# Side-chain replacements in a minibinder against bacterial D-aminoacyl-tRNA deacylase

Target sequence: MKAVIQRVSSARLEAEGKLVSEIGKGLVVYFGVGKGDTEKQAQYFAKKIPALRIFEDENGKTNRSIADVGGEVLFVSQFTLYGNASHGNRPDFLEAETPARAEELYCYTAELLQAAVPLKRGVFGADMKITQVNEGPFTLILEKKNEE

Starting binder sequence: GELRARVTPTAVLPDNLQELEVTVYEDDDPDSPDAKTATITIDKPGSKTPEARAAAIDLGDALAVVLFRITAPDPNADPGEIEARATRVDRVN

Predicted structure:
Amino acid sequence: MKAVIQRVSSARLEAEGKLVSEIGKGLVVYFGVGKGDTEKQAQYFAKKIPALRIFEDENGKTNRSIADVGGEVLFVSQFTLYGNASHGNRPDFLEAETPARAEELYCYTAELLQAAVPLKRGVFGADMKITQVNEGPFTLILEKKNEE
Amino acid sequence: GELRARVTPTAVLPDNLQELEVTVYEDDDPDSPDAKTATITIDKPGSKTPEARAAAIDLGDALAVVLFRITAPDPNADPGEIEARATRVDRVN
């Protein structure tokens, strides 16, 4: 399971030419489900993301959580985080989970996140247009592998 | 034991919402006095193809997160019950 987390001053998400979601200060979370992922990985991300101390305090140090700054999460499904272009210029996505199971874990993770932080969602499987103002910038990559 | 859930669509609401009754239970017994029932609202499914949905039910010291698949409501049929998986998640951050 993977996430790319970007600190923003604002973000907006459109699908099919319509505004779906918009946030102010907070995080855009691009979220991907890998083969063999379970609810255990989802629980890890849902606990970890609200707890991250990645917002600046009064001294410019990353000591504040999203709750400390009254921020929101824009939670976006993104299977292309499993893209592999190491062997050519056209990526494969062989390690991404099936769309059906990925949707299940996306919904599952979103419910857990929503219980901890103000949350807005994208549209699973849709072509989305995202406008965001990255602040810092600050980008974090999280991964939690399936236990074998 | 393992947590289970029974999901019953109850009403279609304004603004494209679906009301559900959700009962979370253990030991394959939805009628246990220990079972927890809540009314929740989801975005209404749009088609006859099942769509994934999830719901969080407050257990007090934890959440039960219920994962299920649901189709668009049929106004001419009883909605039936959906048997679903549930997981217990501690509320402590």

The site on the bacterial D-aminoacyl-tRNA deacylase was helical. Target Cys107, Tyr108, Leu112 and Ala115 formed a largely nonpolar patch, bordered by Glu39, Gln43, Arg101, Glu103, Glu104 and Glu111. All structures and binding effects described here were computed, not measured.

The 93-residue binder met this surface with three strands. On strand 4, Ala52 lay against target Glu103 and Glu104, and Ala54 against target Cys107 and Glu111. Strand 5 contributed Val65, Leu67 and Arg69, and strand 6 contributed Arg85, Thr87 and Val89. Each mutant was made from, and compared with, the best design so far.

## Strand 5 and its neighbours

Where Arg53Lys + Val65Gln + Arg85Leu was made, predicted affinity fell sharply. The mutant could not be placed reliably on the target. Binder Val65 had covered target Tyr108 and Leu112, Arg85 had formed a salt bridge with target Glu39, and Arg53 had only grazed the site. Losing either the nonpolar cover or the charge pair could have been responsible.

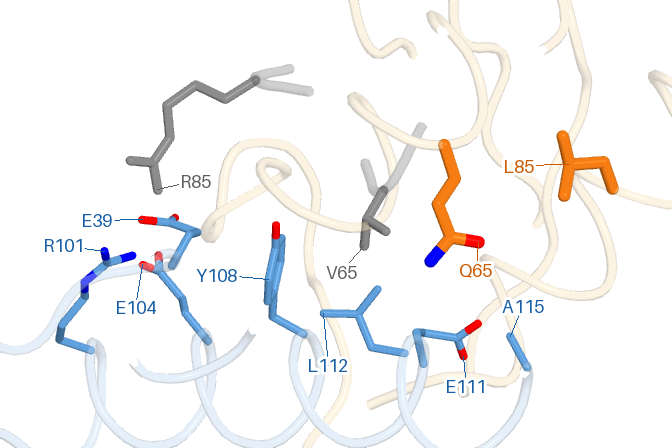
Val65Gln + Arg85Leu laid onto the earlier pose, with old side chains gray, new ones orange and target residues, including Glu39, Tyr108 and Leu112, blue. Only one of the repeated predictions is pictured each time, with dashes for its possible hydrogen bonds; only those that persist from model to model count as bonds in the text.

Swapped into the starting design, Ala55Phe + Leu67Asp + Arg69Lys severely impaired predicted binding. No dependable complex emerged. Binder Leu67 had rested on target Glu104, so aspartate there may have repelled the glutamate, although its effect was not isolated.

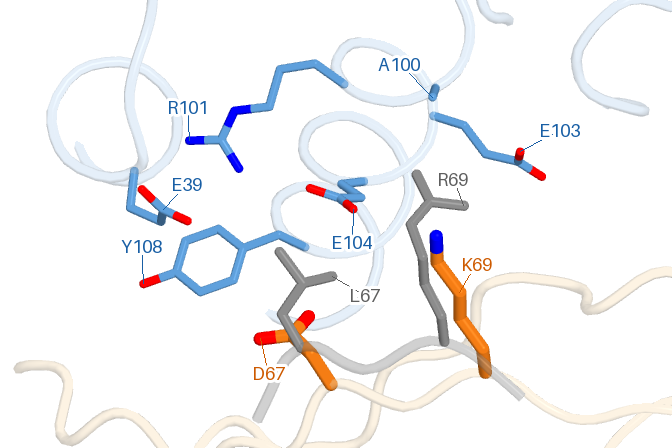
Leu67Asp + Arg69Lys with target Ala100, Glu104 and Tyr108.

With Val65Tyr applied alone, binding was predicted to go far down. The binder's position became uncertain. The surface of target Tyr108 and Leu112, which accommodated compact valine, probably left too little room for an aromatic ring.

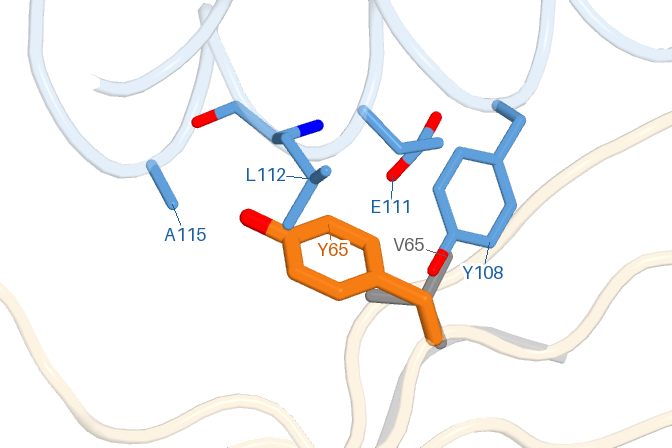
Val65Tyr laid onto the earlier pose, with target Tyr108 and Leu112.

Under Ala55Val + Leu67Ile + Arg69Lys, computed affinity went down. Binder Val55 stayed peripheral, and Ile67 reached target Tyr108 as well as Glu104. Binder Lys69 kept the salt bridge to target Glu104 but lost arginine's hydrogen bond to the backbone of target Ala100, a plausible cost of the shorter side chain.

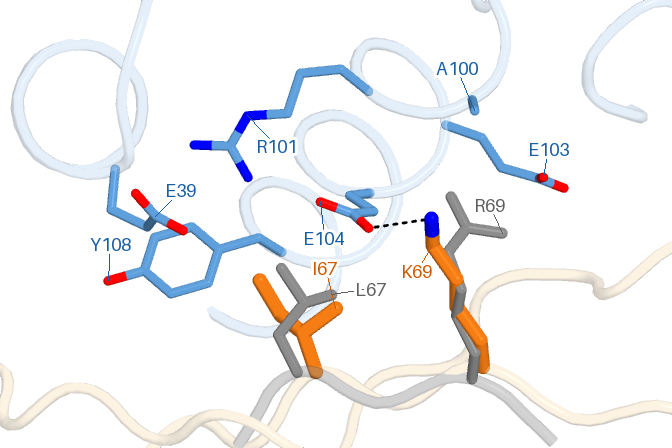
Leu67Ile + Arg69Lys with target Ala100, Glu104 and Tyr108.

Arg69Asn greatly weakened the modelled interaction. No convincing bound arrangement remained. Short, neutral asparagine could not reproduce the salt bridge to target Glu104 and probably could not reach the backbone of target Ala100.

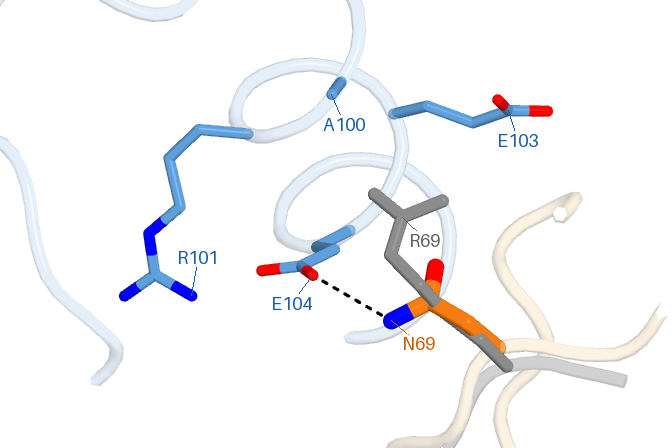
Arg69Asn with target Ala100 and Glu104.

For Val65Gln + Arg85His, the predicted binding outlook was strongly negative. The complex was poorly defined. A polar amide again replaced the valine facing target Tyr108 and Leu112, while mostly neutral histidine was unlikely to maintain the salt bridge to target Glu39. Either could have contributed.

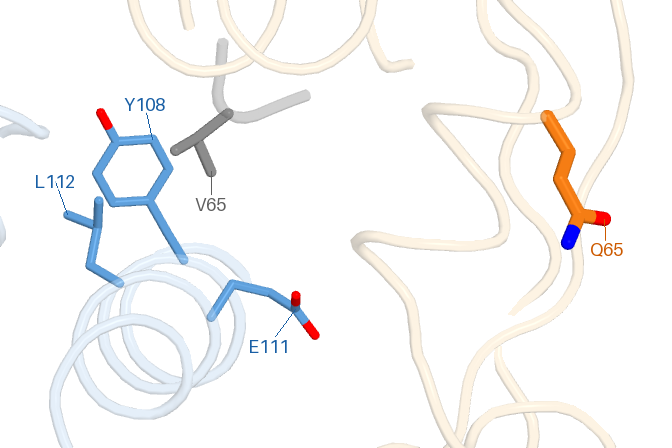
Val65Gln laid onto the earlier pose, with target Tyr108, Glu111 and Leu112.

## Strand 4 along the target helix

Where Ala52Ser was made, predicted affinity declined. Binder Ser52 still lay against target Glu103 and Glu104, but its hydroxyl gained no hydrogen bond to the target. Binder Leu67 picked up target Tyr108, while Thr87 lost its hydrogen bond to that tyrosine and Arg69 its close fit against target Glu104, suggesting a disturbance across the sheet.

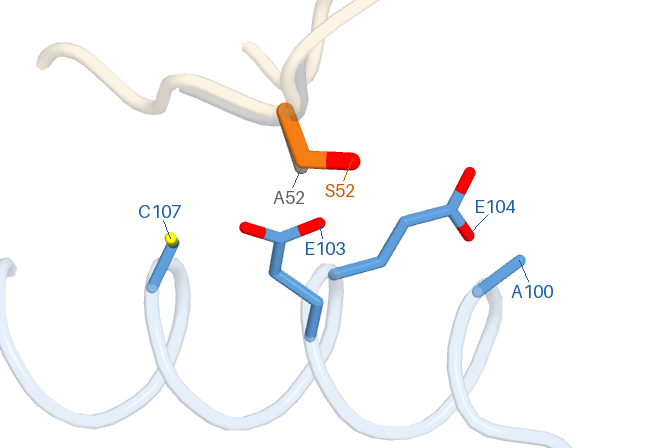
Ala52Ser with target Glu103 and Glu104.

Introduced alone, Ala54Val badly impaired modelled binding. The mutant had no well-defined position. Alanine's methyl group had fitted against target Cys107 and Glu111, and branched valine probably held the strand away from the helix.

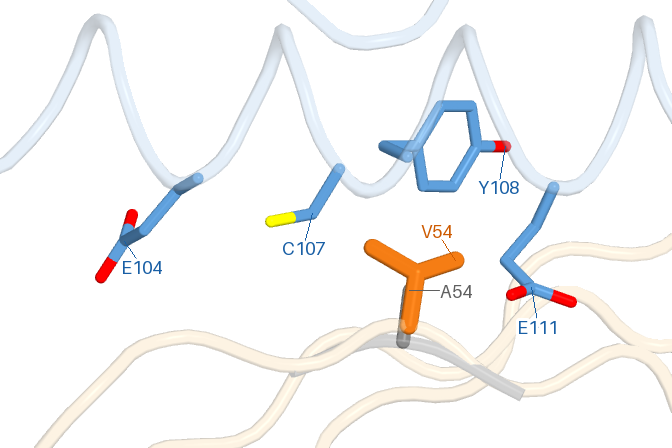
Ala54Val laid onto the earlier pose, with target Cys107 and Glu111.

When Arg53Met + Ala54Val + Val89Ile was applied, expected binding dropped steeply. Placement was again unreliable. Binder Val89 had contacted target Gln43 and Leu112, but Ala54Val had been damaging by itself, so the result said little about its companions.

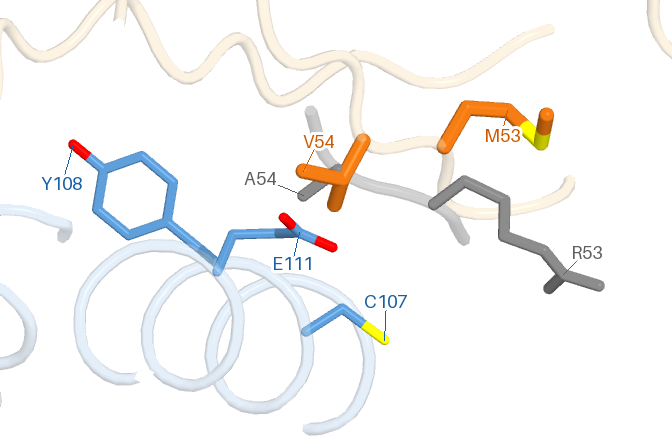
Arg53Met + Ala54Val with target Cys107, Tyr108 and Glu111.

Under Ala56Gln, predicted affinity went far down. Alanine had only brushed target Glu111, whereas glutamine lay against it and hydrogen-bonded to its backbone. These added contacts did not explain the loss.

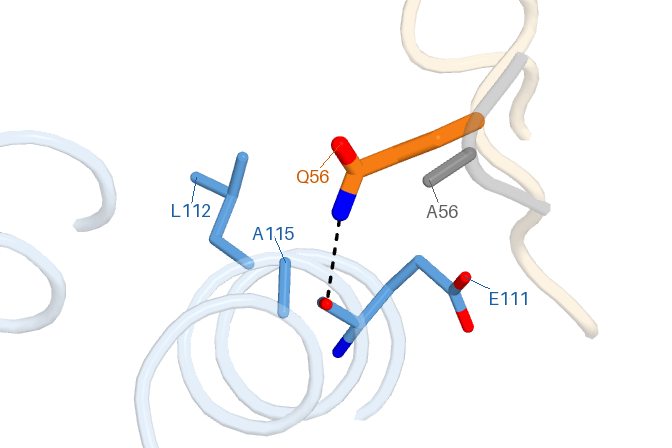
Ala56Gln with target Glu111, Leu112 and Ala115.

Ala54Val + Thr87Phe + Val89Gly greatly weakened the computed interaction. No trustworthy complex resulted. Phenylalanine lacked the hydroxyl that had bonded to target Tyr108, and glycine removed the side chain facing target Gln43 and Leu112, but Ala54Val alone could have accounted for the outcome.

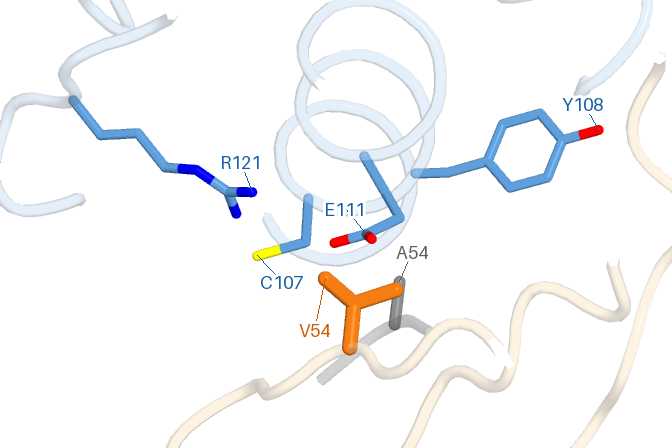
Ala54Val with target Cys107, Tyr108 and Glu111.

For Glu21Thr + Ala55Val, the predicted outlook was positive, and both replacements were carried forward. Binder position 21, on strand 2, made no consistent target contact before or after, and Val55 skimmed target Glu111 as alanine had. The contacts offered no explanation. Threonine and valine both favor β-strands, so a steadier sheet was one possibility.

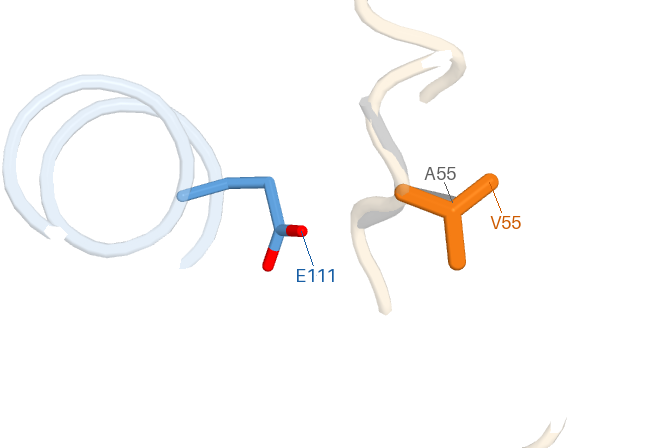
Ala55Val with target Glu111.

## Around target Glu104

Where Ala52Val + Arg69Phe was made in the new best design so far, predicted affinity plunged. The binding geometry became uncertain. Binder Ala52 had made a backbone hydrogen bond with target Glu103, which valine might have disturbed. Phenylalanine could supply neither arginine's salt bridge to target Glu104 nor its hydrogen bond to target Ala100.

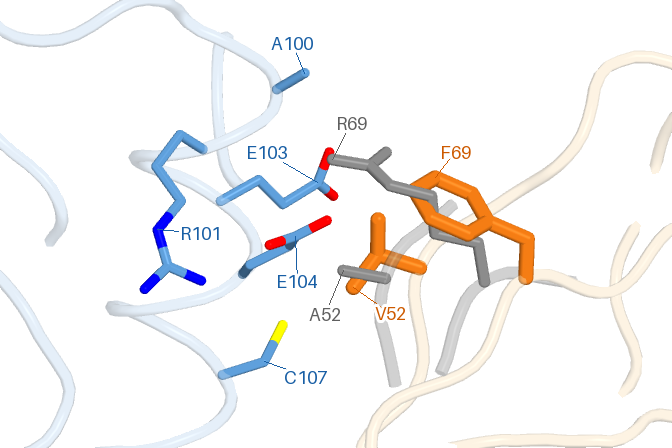
Ala52Val + Arg69Phe with target Ala100, Glu103 and Glu104.

Swapped into the best design so far, Leu67Arg severely impaired computed binding. No reliable arrangement was found, although leucine's neighbour, target Glu104, offered an opposite charge. Leucine probably covered the glutamate's nonpolar stem, in a space ill suited to a long, charged side chain.

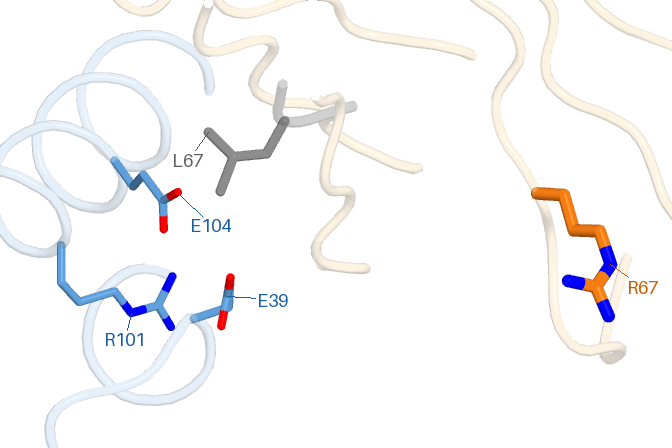
Leu67Arg laid onto the earlier pose, with target Glu39, Arg101 and Glu104.

With Leu67Phe + Arg88Ser applied, binding was expected to fall greatly. The mutant could not be positioned with confidence. Binder Arg88 had made no lasting target contact, so crowding of target Glu104 by the new ring was the likelier, though unproven, cause.

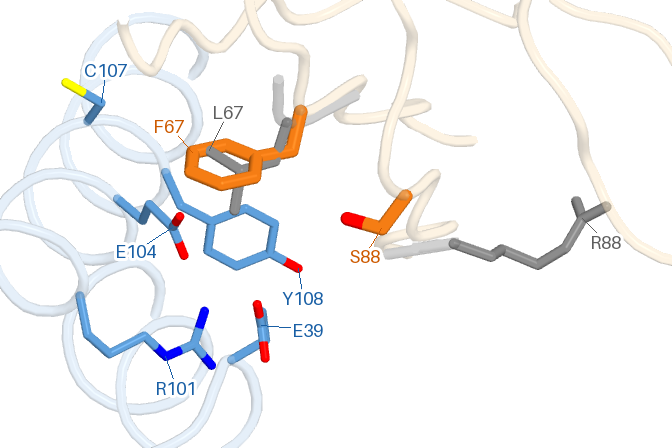
Leu67Phe + Arg88Ser with target Glu39, Glu104 and Tyr108.

## The flanking strands, 6 and 4

Under Arg85Ile + Thr87Gln, modelled affinity went down sharply. Binder Gln87 preserved the hydrogen bond to target Tyr108, but rested against target Glu39 instead of the tyrosine. Binder Arg85 had by now paired with both target Glu39 and Glu104, and isoleucine lost these salt bridges, a likely cost. The backbone hydrogen bond between binder Ala56 and target Glu111 also disappeared.

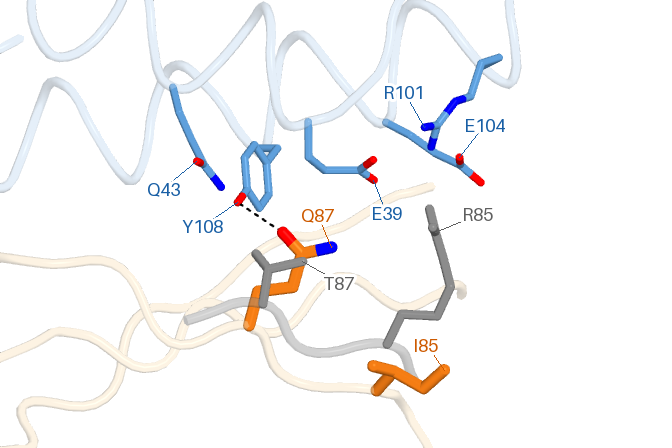
Arg85Ile + Thr87Gln with target Glu39, Glu104 and Tyr108.

Ala86Pro strengthened the predicted interaction and was kept. Neither residue consistently touched the target, but the binder shifted. Binder Arg88 took over the salt bridge to target Glu39 from Arg85, which also left the vicinity of like-charged target Arg101. Binder Leu67 gained contact with target Tyr108, while Arg69 lost its hydrogen bond to target Ala100. Proline restricts the backbone and probably acted by changing how strand 6 met the site.

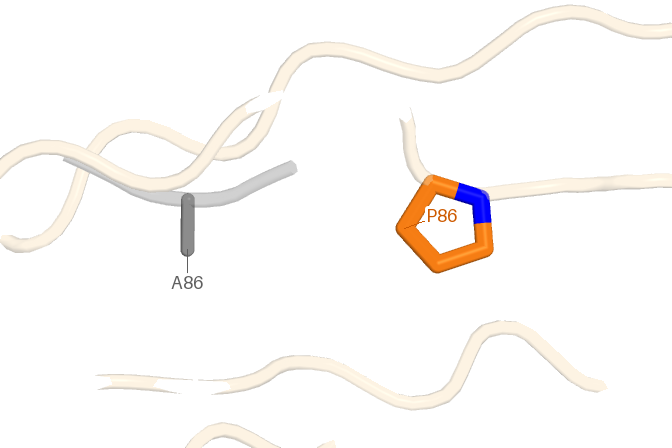
Ala86Pro, with the old binder laid onto the new pose.

For Ala52Leu + Ala54Gly + Arg88Glu, the computed outlook was positive, and all three replacements were kept. Binder Leu52 lay against target Glu103 and Glu104 without alanine's backbone hydrogen bond, and Gly54 only grazed target Cys107 and Glu111. Binder Leu67 now reached target Cys107, and Ala56 exchanged its backbone hydrogen bond to target Glu111 for close packing. Binder Glu88 placed a like charge beside target Glu39, where a salt bridge had been. A better fit along the helix may have outweighed that repulsion, but no replacement was tested separately.

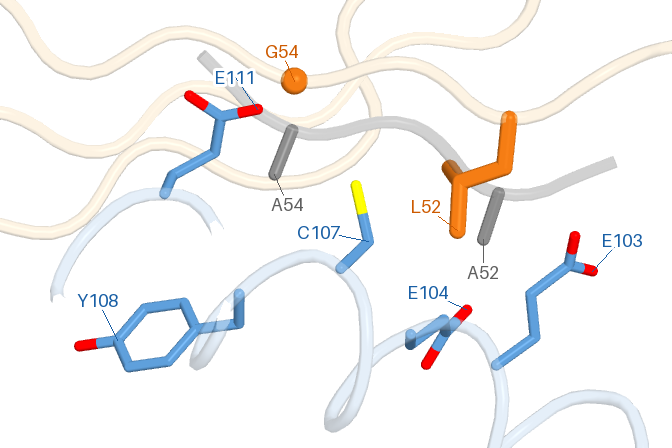
Ala52Leu + Ala54Gly with target Glu103, Glu104, Cys107 and Glu111.

## The whole interface

The best design overall carried Glu21Thr + Ala52Leu + Ala54Gly + Ala55Val + Ala86Pro + Arg88Glu. It was predicted to bind far better than the start, and its interface was modelled with confidence.

Final binder sequence: GELRARVTPTAVLPDNLQELTVTVYEDDDPDSPDAKTATITIDKPGSKTPELRGVAIDLGDALAVVLFRITAPDPNADPGEIEARPTEVDRVN

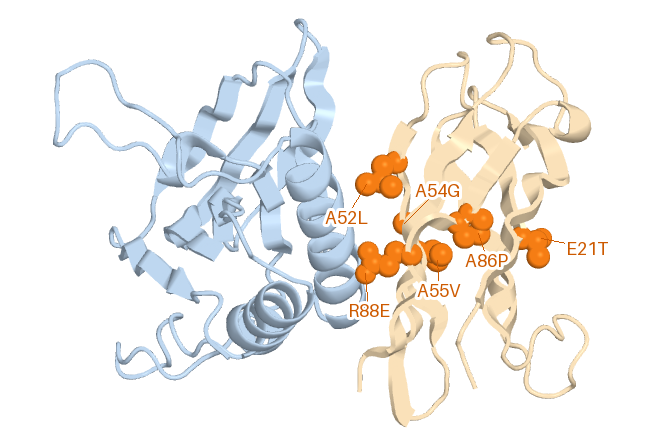
The final complex, with the target pale blue, the binder pale orange and side chains that differ from the start as orange spheres.

In this complex, binder Leu52 and Ala56 lay along the target's helical glutamates, Val65 covered target Tyr108 and Leu112, and Leu67 spanned target Glu104, Cys107 and Tyr108. Binder Glu88 met target Glu39, Asp90 hydrogen-bonded to target Tyr108, and Val92 contacted target Gln43 and Leu112. Binder positions 85, 87 and 89 had originally held those places, suggesting that strand 6 had slid by three residues.

The predictions favored aliphatic side chains at the binder's centre, namely valine at 65 and leucine at 67, with alanine or glycine at 54 and alanine at 56. They also favored proline at 86, and the best design retained a hydrogen-bond partner for target Tyr108 and a valine near target Leu112. Leu52, Gly54 and Glu88 were supported only as a set, as were Thr21 and Val55. Before the shift, every mutant replacing binder Arg69 or Arg85 fared worse, although neither was among the final contacts. The predictions argued against serine at 52, valine at 54, glutamine at 56, and aromatic, polar or charged replacements at the central pair, 65 and 67, despite the site's acidic rim.